# Computed Effects of Sequence Changes in a Nanobody Directed at a Planctomycetota 4-Oxalocrotonate Protein

The target was a protein from Planctomycetota annotated as 4-oxalocrotonate, possibly a single domain of a longer chain. The binder was a nanobody of 115 residues. Both chains were numbered sequentially, so the nanobody positions do not follow an antibody scheme.

Target sequence: MPLVRISMREGRPPAAVTAIGDAVHRALVEAAKAPADGKFQIVTEHGPDGLVHPPSYMGVPKSDAFVVVQITMNAGRTVEVKRALYAKIAELLEKDAGVRPGDVIISLVEVPQENWSWGGGEMTYVK

Starting binder sequence: QVQLQESGGGLVQPGGSLRLSCAASGSISSFNFLGWYRQPPGKQREWVATIVRTGKLDYADSVKGRFAISRDNAKNTVYLQMNDLKPEDTAVYYCNAEGAYDNSWGQGTQVTVSS

Computed backbone of the complex, before any changes:
Amino acid sequence: MPLVRISMREGRPPAAVTAIGDAVHRALVEAAKAPADGKFQIVTEHGPDGLVHPPSYMGVPKSDAFVVVQITMNAGRTVEVKRALYAKIAELLEKDAGVRPGDVIISLVEVPQENWSWGGGEMTYVK
Amino acid sequence: QVQLQESGGGLVQPGGSLRLSCAASGSISSFNFLGWYRQPPGKQREWVATIVRTGKLDYADSVKGRFAISRDNAKNTVYLQMNDLKPEDTAVYYCNAEGAYDNSWGQGTQVTVSS
């Protein structure tokens, strides 16, 4: 069950903010087998001083439309699944949300199953 | 970049109606979001309405039930039908077309709602 943090600049219409979250969730479902009904997202819109980028990085230009996607998920997916996930996120953000691929930054944090409590103070995945 | 030009603004009494048009210099069918914004006197520009490429419509709470956004792809035109106008609707209204590689704004049209 992934937990997603999405950071972007303020100024998008609400439908665009929703489209960004939906694109990321759909990519997780399709490319990483996340549950379709397990959308957990923290969406934060920032003023100019709250979300900062260089003009370019590793040869890829960045604009003020850039979007940071941080995904925490259980370990165990292969490099091939992760590669497909990053590609699908960028694809759906471009198609559905109007974010060019060069403005999409993805950071994946894999954790062991005991690092989750989904409620009640319980270690949900560990018996 | 597509160029956008608004028209149809003017002076209207409270309770009246206006229809704004936004003519585009090229195709609007591929933009992810087509929208209207407004800037009231002395305030920051605020979002009014959006049409998503899939056809979904979305409105600011302050205009729901009174304003209707639509488009005519054959004419490359976006519309805002404004009914039951109120003095607080007084603003410069801007058209916007947003996609991954093009974020275009019109120059604005003045709407004044006054007794």
């Amino acid at each position: 069950m992934p937990l997603v943090r999405i950071s972007m600049r303020e100024g998008r219409p609400p439908a665009a903010v929703t489209a960004i979250g939906d694109a990321v969730h759909r990519a997780l479902v399709e490319a990483a087998k996340a549950p379709a009904d397990g959308k957990f997202q923290i969406v934060t819109e920032h003023g100019p001083d709250g979300l900062v980028h260089p003009p370019s990085y590793m040869g890829v230009p960045k604009s003020d439309a850039f979007v940071v996607v941080q995904i925490t998920m259980n370990a165990g997916r292969t490099v091939e699944v992760k590669r497909a996930l990053y590609a699908k996120i960028a694809e759906l953000l471009e198609k559905d949300a109007g974010v060019r691929p060069g403005d999409v930054i993805i950071s994946l944090v894999e954790v062991p199953q005991e690092n989750w409590s989904w409620g009640g103070g319980e270690m949900t995945y560990v018996k | 970049q597509v160029q956008l030009q608004e028209s149809g603004g003017g002076l209207v009494q409270p309770g009246g109606s206006l229809r704004l048009s936004c003519a585009a210099s090229g195709s609007i069918s591929s933009f992810n979001f087509l929208g209207w914004y407004r800037q009231p006197p002395g305030k920051q520009r605020e979002w009014v309405a959006t049409i998503v490429r899939t056809g979904k419509l979305d409105y600011a709470d302050s205009v729901k039930g009174r304003f209707a956004i639509s488009r005519d792809n054959a004419k490359n035109t976006v519309y805002l039908q404004m009914n039951d106008l109120k003095p607080e609707d007084t603003a410069v209204y801007y058209c916007n077309a947003e996609g991954a590689y093009d974020n275009s704004w019109g120059q604005g049209t003045q709407v004044t709602v006054s007794s």

The structures were computed, and the effect of each substitution was likewise inferred from a structure prediction model's confidence in the interface; nothing was measured. Each design was built on the baseline, the best design so far, and replaced it only when predicted to be better.

## The site and the starting interface

The starting nanobody was modelled against two neighbouring target segments. One ran from a loop at Pro13 into a helix containing Pro14, Ala15 and Ala16; the other comprised the end of a helix (Glu94, Lys95, Ala97) and the loop after it (Gly98, Arg100). In CDR1, binder Phe33 lay against the alanines, while Asn32 hydrogen-bonded to the backbone of Lys95. Arg53 in CDR2 bonded to that same backbone. Framework Trp47 covered the two prolines, and CDR3 contributed Ala100 and Tyr101 beside Gly98, Arg100 and Glu94.

## 1. F33I with V52T

This design changed two binder residues. Phe33 in CDR1 packed against target Ala15, Ala16 and Ala97; Val52 in CDR2 made only marginal contact with Ala15.

Probably, F33I with V52T left the binder binding the target much less tightly. No reliable pose was predicted, so no new contacts could be described. Isoleucine lacks the flat aromatic ring that covered the alanines, a possible cause, although the two substitutions were not separated.

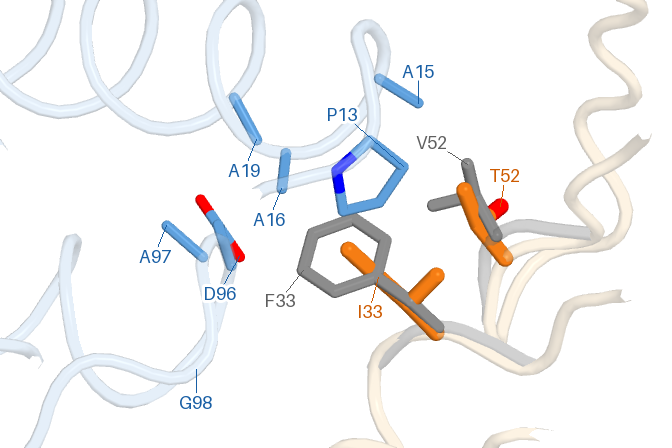
Close-up of F33I and V52T laid onto the earlier design's pose, with the old side chains in gray, the new ones in orange, and target residues including Ala15, Ala16 and Ala97 in blue. Each close-up shows one of several predicted models, with close polar atoms joined by dashes; only those that persist from model to model count as bonds in the text.

## 2. A100L

Ala100, in CDR3 of the binder, sat against target Gly98 and Arg100. The substitution enlarged this small side chain to a branched, greasy one.

Predicted binding to the target under A100L was severely impaired, and the model gave no dependable interface. The added bulk may not have fitted where alanine had sat close to the target.

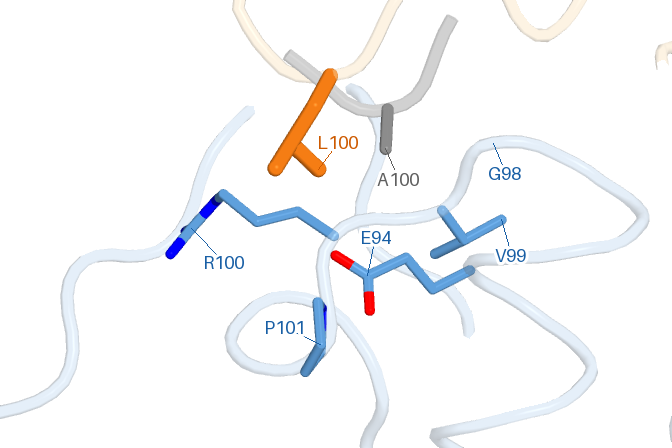
Close-up of A100L, with target residues Glu94, Gly98, Val99, Arg100 and Pro101.

## 3. A100W

The same alanine was next replaced by tryptophan, the largest side chain, facing the same Gly98 and Arg100.

Introducing A100W into the binder was predicted to decrease its affinity for the target greatly. Again the interface could not be placed with confidence. Leucine and tryptophan differ in shape but are both much larger than alanine, which suggested that size was the difficulty.

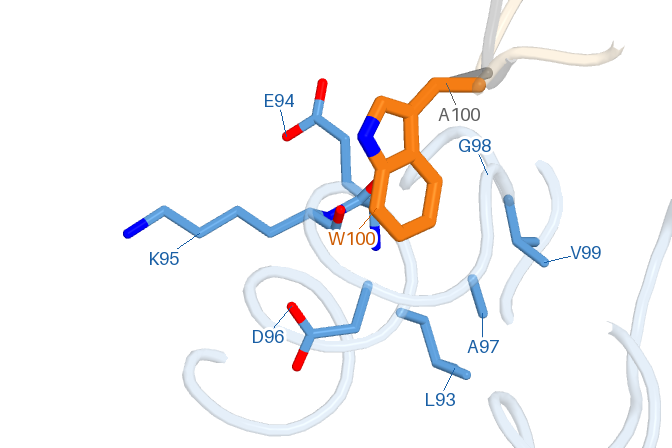
Close-up of A100W laid onto the earlier design's pose, with target residues including Glu94, Lys95, Gly98 and Val99.

## 4. D58S

Asp58, in CDR2, lay at the margin of the interface, with slight contact to target Pro14 and Ala15. Serine is shorter and carries no charge.

The predicted binding outcome for D58S, with the baseline as the point of comparison, was a heavy loss. No trustworthy pose emerged, and the slight contacts of Asp58 did not explain so large an effect.

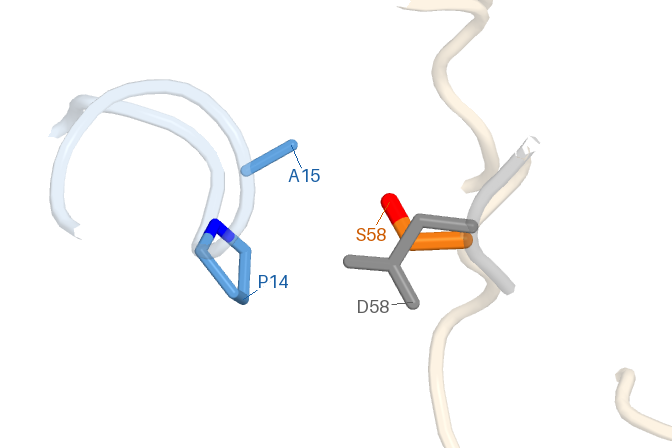
Close-up of D58S, with target residues Pro14 and Ala15.

## 5. F33Y

Here Phe33, still packed on target Ala15, Ala16 and Ala97, became tyrosine. The aromatic ring was kept and a hydroxyl group added.

Probably, F33Y left the binder binding the target far less tightly, with no well-defined interface in the model. The polar hydroxyl may have been poorly suited to the nonpolar alanine surface.

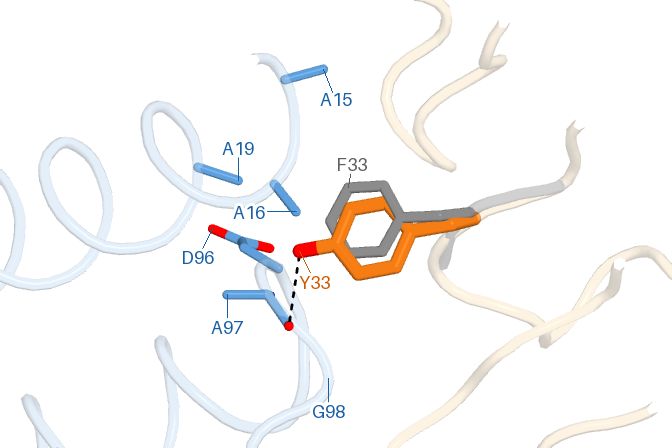
Close-up of F33Y, with target residues including Ala15, Ala16, Ala97 and Gly98.

## 6. T50S with R53Q

Two CDR2 residues were changed together. Thr50 lightly touched target Pro13 and Ala15, and Arg53 hydrogen-bonded to the backbone of Lys95.

Binding to the target under T50S with R53Q was predicted to be strongly impaired, and the pose was unreliable. Glutamine is shorter than arginine and may not have preserved the bond to Lys95, but the pair could not be disentangled.

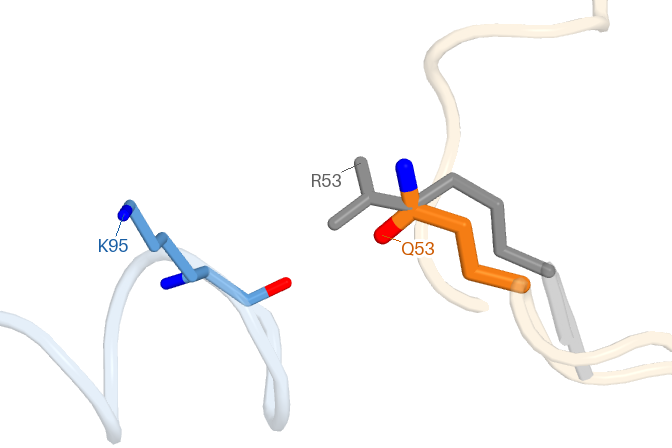
Close-up of R53Q laid onto the earlier design's pose, with target residue Lys95.

## 7. N32L

Asn32, in CDR1, hydrogen-bonded to the backbone of target Lys95 and packed on Gly98. Leucine is of similar size but nonpolar.

Introducing N32L into the binder was predicted to decrease its affinity for the target sharply. The complex was not confidently modelled. Leucine's side chain cannot form a hydrogen bond, so loss of that link was a plausible reason.

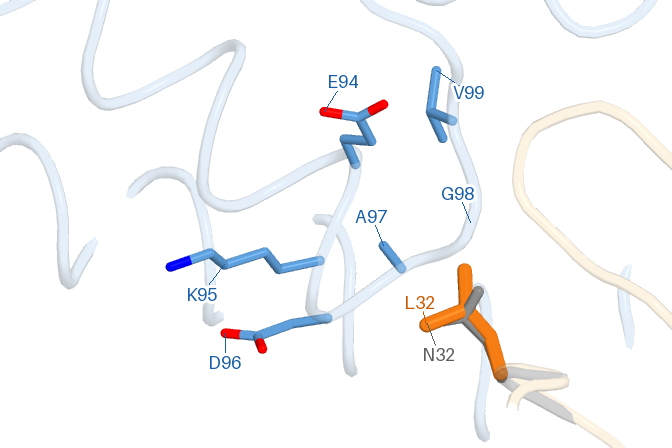
Close-up of N32L laid onto the earlier design's pose, with target residues including Lys95, Asp96 and Gly98.

## 8. N32R with E98Y

This design replaced the same Asn32 with arginine and, in CDR3, Glu98 with tyrosine. Glu98 had only grazed target Pro13.

The predicted binding outcome for N32R with E98Y, with the baseline as the point of comparison, was a gain, and the pair became the new baseline. Arg32 kept the bond to the Lys95 backbone and added a salt bridge with Asp96. Tyr98 hydrogen-bonded to Arg12 and packed on Arg12 and Pro13. Phe33 also reached Pro13, whereas Trp47 lost its contact there and Arg53 its hydrogen bond. The new charge pairing and aromatic contact plausibly helped, but their shares remained unknown.

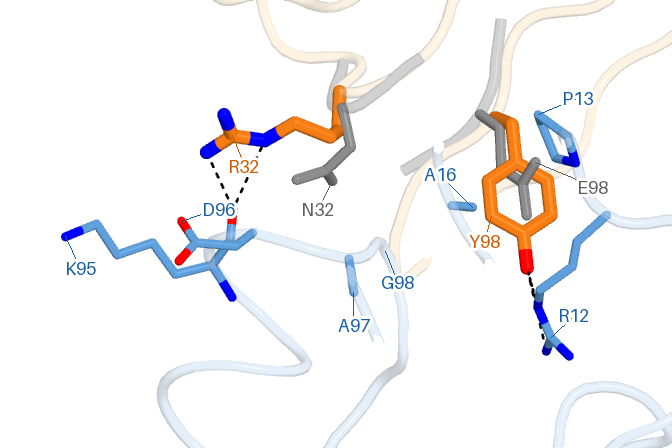
Close-up of N32R and E98Y, with target residues including Arg12, Pro13, Lys95 and Asp96.

## 9. F33I with T50V

On the new baseline, Phe33 packed on target Pro13 as well as Ala15, Ala16 and Ala97. It was changed to isoleucine while Thr50, lightly touching Pro13 and Ala15, became valine.

Probably, F33I with T50V left the binder binding the target much less tightly; no firm pose was obtained. Loss of the aromatic ring was again a possible reason, though T50V may have contributed.

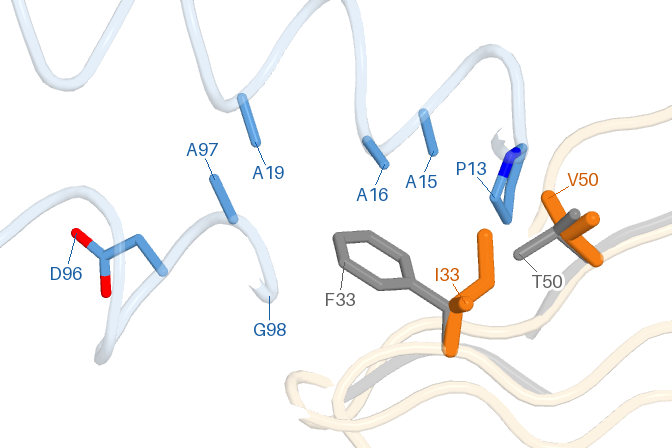
Close-up of F33I and T50V laid onto the earlier design's pose, with target residues including Pro13, Ala15, Ala16 and Ala97.

## 10. T50K

Thr50 was then changed alone, from a small side chain near target Pro13 and Ala15 to a long, positively charged one.

Predicted binding to the target under T50K was greatly impaired, without a credible interface. A long charged chain was probably ill suited to these small, nonpolar neighbours.

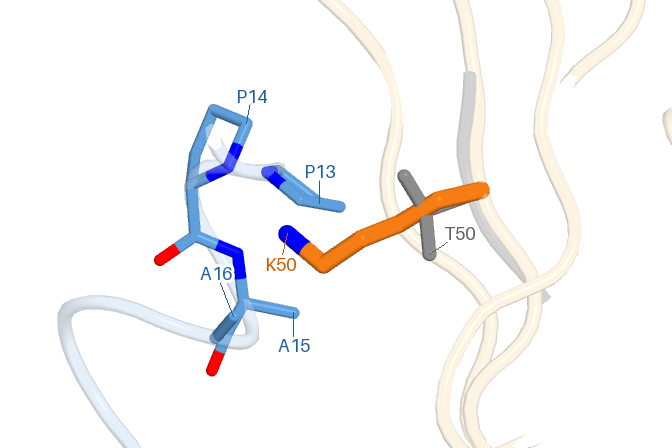
Close-up of T50K laid onto the earlier design's pose, with target residues Pro13, Pro14, Ala15 and Ala16.

## 11. Y101L

Tyr101, in CDR3, hydrogen-bonded to target Glu94 and packed on Glu94 and Arg100. Leucine offered neither a ring nor a hydroxyl.

Introducing Y101L into the binder was predicted to decrease its affinity for the target markedly, and the binding pose became uncertain. Loss of the hydrogen bond, the ring, or both could account for this.

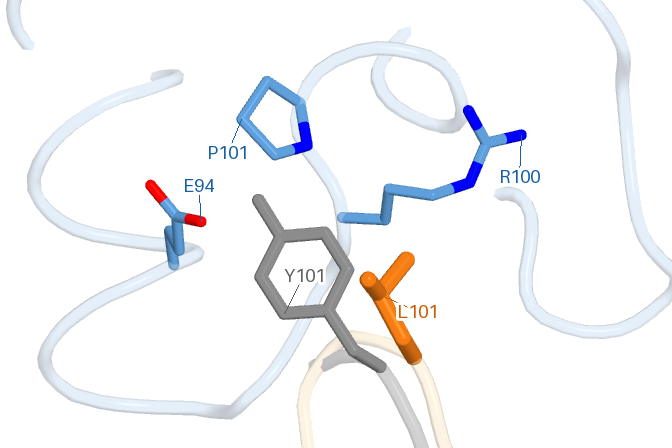
Close-up of Y101L, with target residues Glu94, Arg100 and Pro101.

## 12. Y98K

Tyr98, in CDR3, hydrogen-bonded to target Arg12 and packed on Arg12 and Pro13. The substitution placed a lysine there.

The predicted binding outcome for Y98K, with the baseline as the point of comparison, was a severe loss, and no pose could be trusted. Lysine would bring a positive charge towards the like-charged Arg12, a likely source of repulsion.

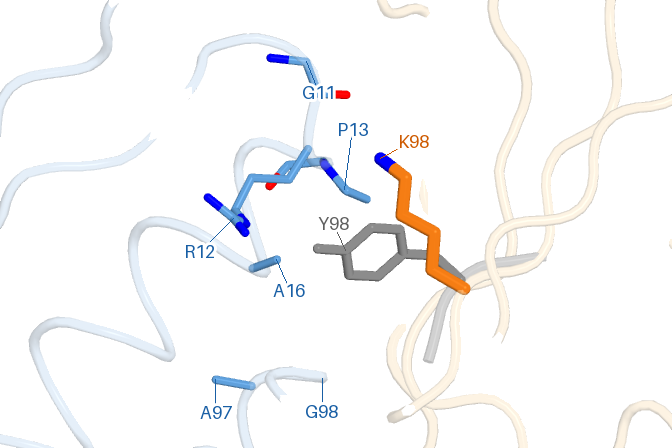
Close-up of Y98K laid onto the earlier design's pose, with target residues including Gly11, Arg12 and Pro13.

## 13. Y101W

Tyr101, with its hydrogen bond to target Glu94 and its packing on Glu94 and Arg100, was replaced by the larger aromatic tryptophan.

Probably, Y101W left the binder binding the target far less tightly. In the model, Trp101 kept the hydrogen bond to Glu94 and the packing on Arg100, but exchanged packing on Glu94 for Pro101. The greater bulk may have been unfavourable, though the contacts alone did not explain so large a drop.

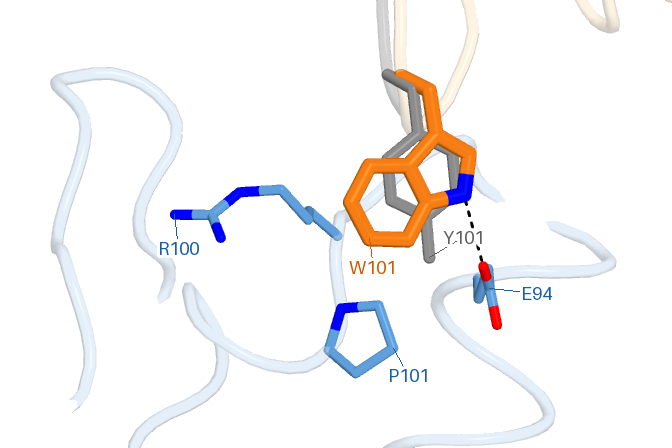
Close-up of Y101W, with target residues Glu94, Arg100 and Pro101.

## 14. R53S

Since the change of baseline, Arg53 in CDR2 had only brushed against target Lys95. Serine is small and uncharged.

Binding to the target under R53S was predicted to be improved, and the substitution was carried forward. Ser53 made no lasting contact with the target. Removing one positive charge from beside another may have relieved repulsion.

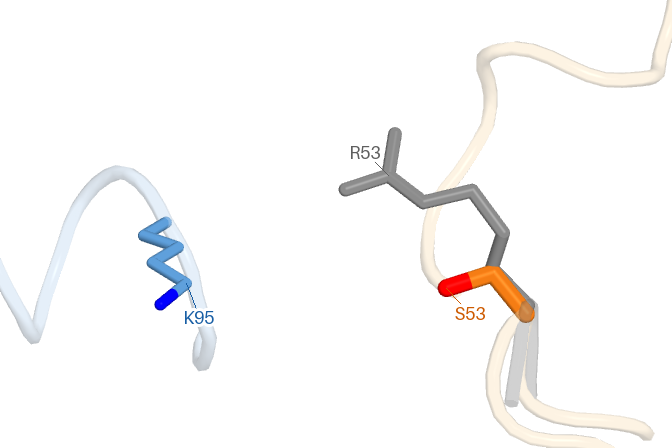
Close-up of R53S, with target residue Lys95.

## 15. T54N

Thr54, the next residue in CDR2, had no stable contact with the target. Asparagine is also polar and only slightly larger.

Introducing T54N into the binder was predicted to leave its affinity for the target essentially unchanged, and the baseline was retained. Asn54 made no stable contact either, consistent with a position outside the interface.

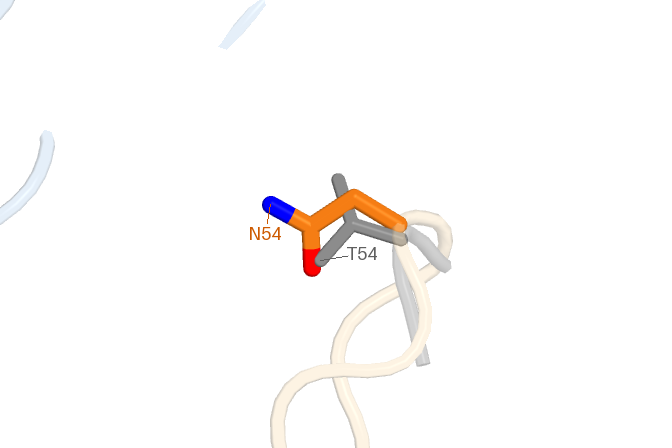
Close-up of T54N, with no target residue near enough to be drawn.

## 16. Y101F

Tyr101, bonded to target Glu94 and packed on Glu94 and Arg100, became phenylalanine, which differs only by lacking the hydroxyl.

The predicted binding outcome for Y101F, with the baseline as the point of comparison, was a large loss. Phe101 packed only on Arg100, and neighbouring Ala100 lost its contact with Val99. The missing hydrogen bond to Glu94 was the likeliest reason.

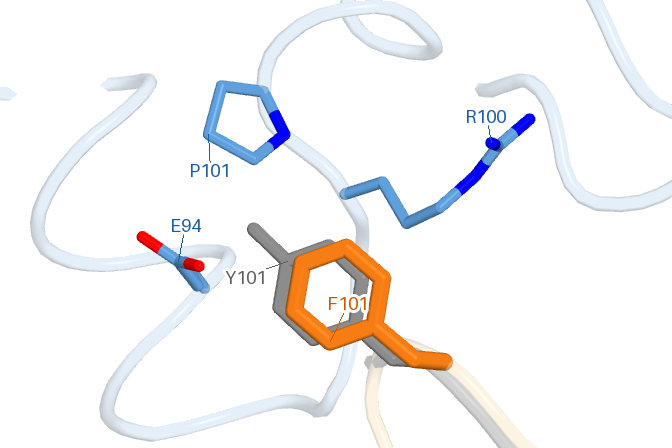
Close-up of Y101F, with target residues Glu94, Arg100 and Pro101.

## 17. Y98L

Tyr98, hydrogen-bonded to target Arg12 and packed on Arg12 and Pro13, was replaced by leucine, which is nonpolar and has no ring.

Probably, Y98L left the binder binding the target more tightly, and it was adopted. Leu98 gave up Arg12 but still packed on Pro13. Elsewhere, Tyr37 gained a hydrogen bond to the backbone of Gly11, Trp47 regained Pro13, and Ala100 formed a backbone-to-backbone hydrogen bond with Arg100. These gains may have outweighed the lost bond.

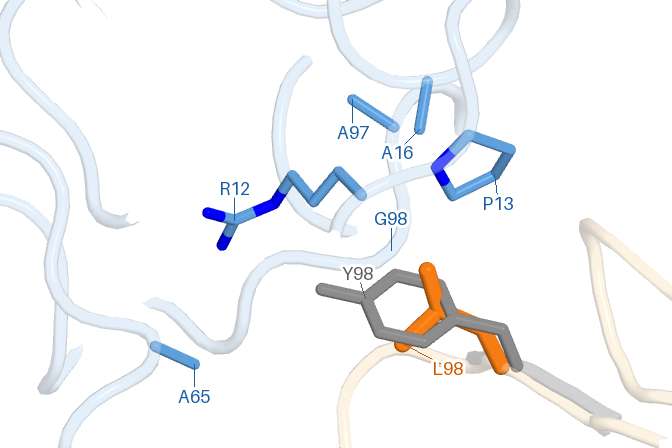
Close-up of Y98L, with target residues including Arg12, Pro13, Ala16 and Gly98.

## The final design

The best design overall was the last one, carrying N32R, R53S and E98L relative to the start. It was predicted to bind far better than the starting nanobody, through a confidently modelled interface.

Final binder sequence: QVQLQESGGGLVQPGGSLRLSCAASGSISSFRFLGWYRQPPGKQREWVATIVSTGKLDYADSVKGRFAISRDNAKNTVYLQMNDLKPEDTAVYYCNALGAYDNSWGQGTQVTVSS

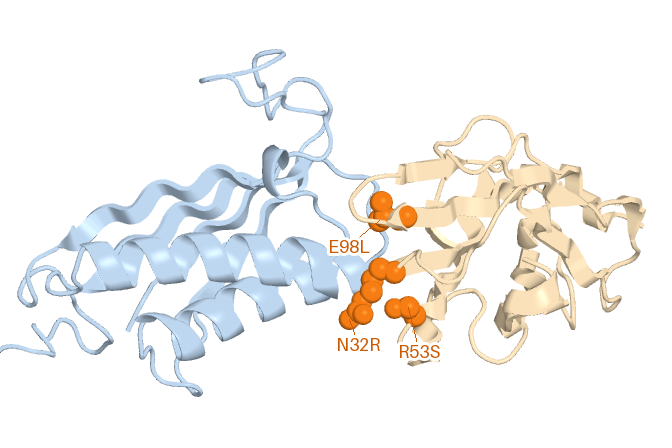
The whole final complex, with the target in pale blue, the binder in pale orange, and the side chains that differ from the start as orange spheres.

## What this target wanted from a binder

The predictions favored a phenylalanine at binder position 33, against Pro13 and the alanines: tyrosine failed alone, and isoleucine failed in both pairings. At position 101 they favored tyrosine, whose ring and hydroxyl both seemed to matter near Glu94 and Arg100, since leucine, tryptophan and phenylalanine all fared much worse. Position 100 called for a small residue; alanine was far better than leucine or tryptophan.

Position 32 appeared to need a polar side chain able to reach the Lys95 backbone or Asp96. Arginine did both at first and kept the Asp96 salt bridge in the final model, but its benefit was never separated from that of E98Y. At position 98, beside Pro13, leucine was preferred to tyrosine, and lysine was to be avoided near Arg12.

Around Lys95, serine at position 53 was better than arginine once arginine's hydrogen bond had gone. Lysine at position 50 was strongly disfavored, and Asp58 was best kept, for reasons the contacts did not reveal. Framework Trp47 and Tyr37, never varied, supported the edge at Gly11, Pro13 and Pro14. Overall, the predictions favored a nonpolar centre over the prolines and alanines, flanked by polar or charged partners for Glu94 and Asp96, with neither excess bulk beside Gly98 nor added positive charge near Arg12.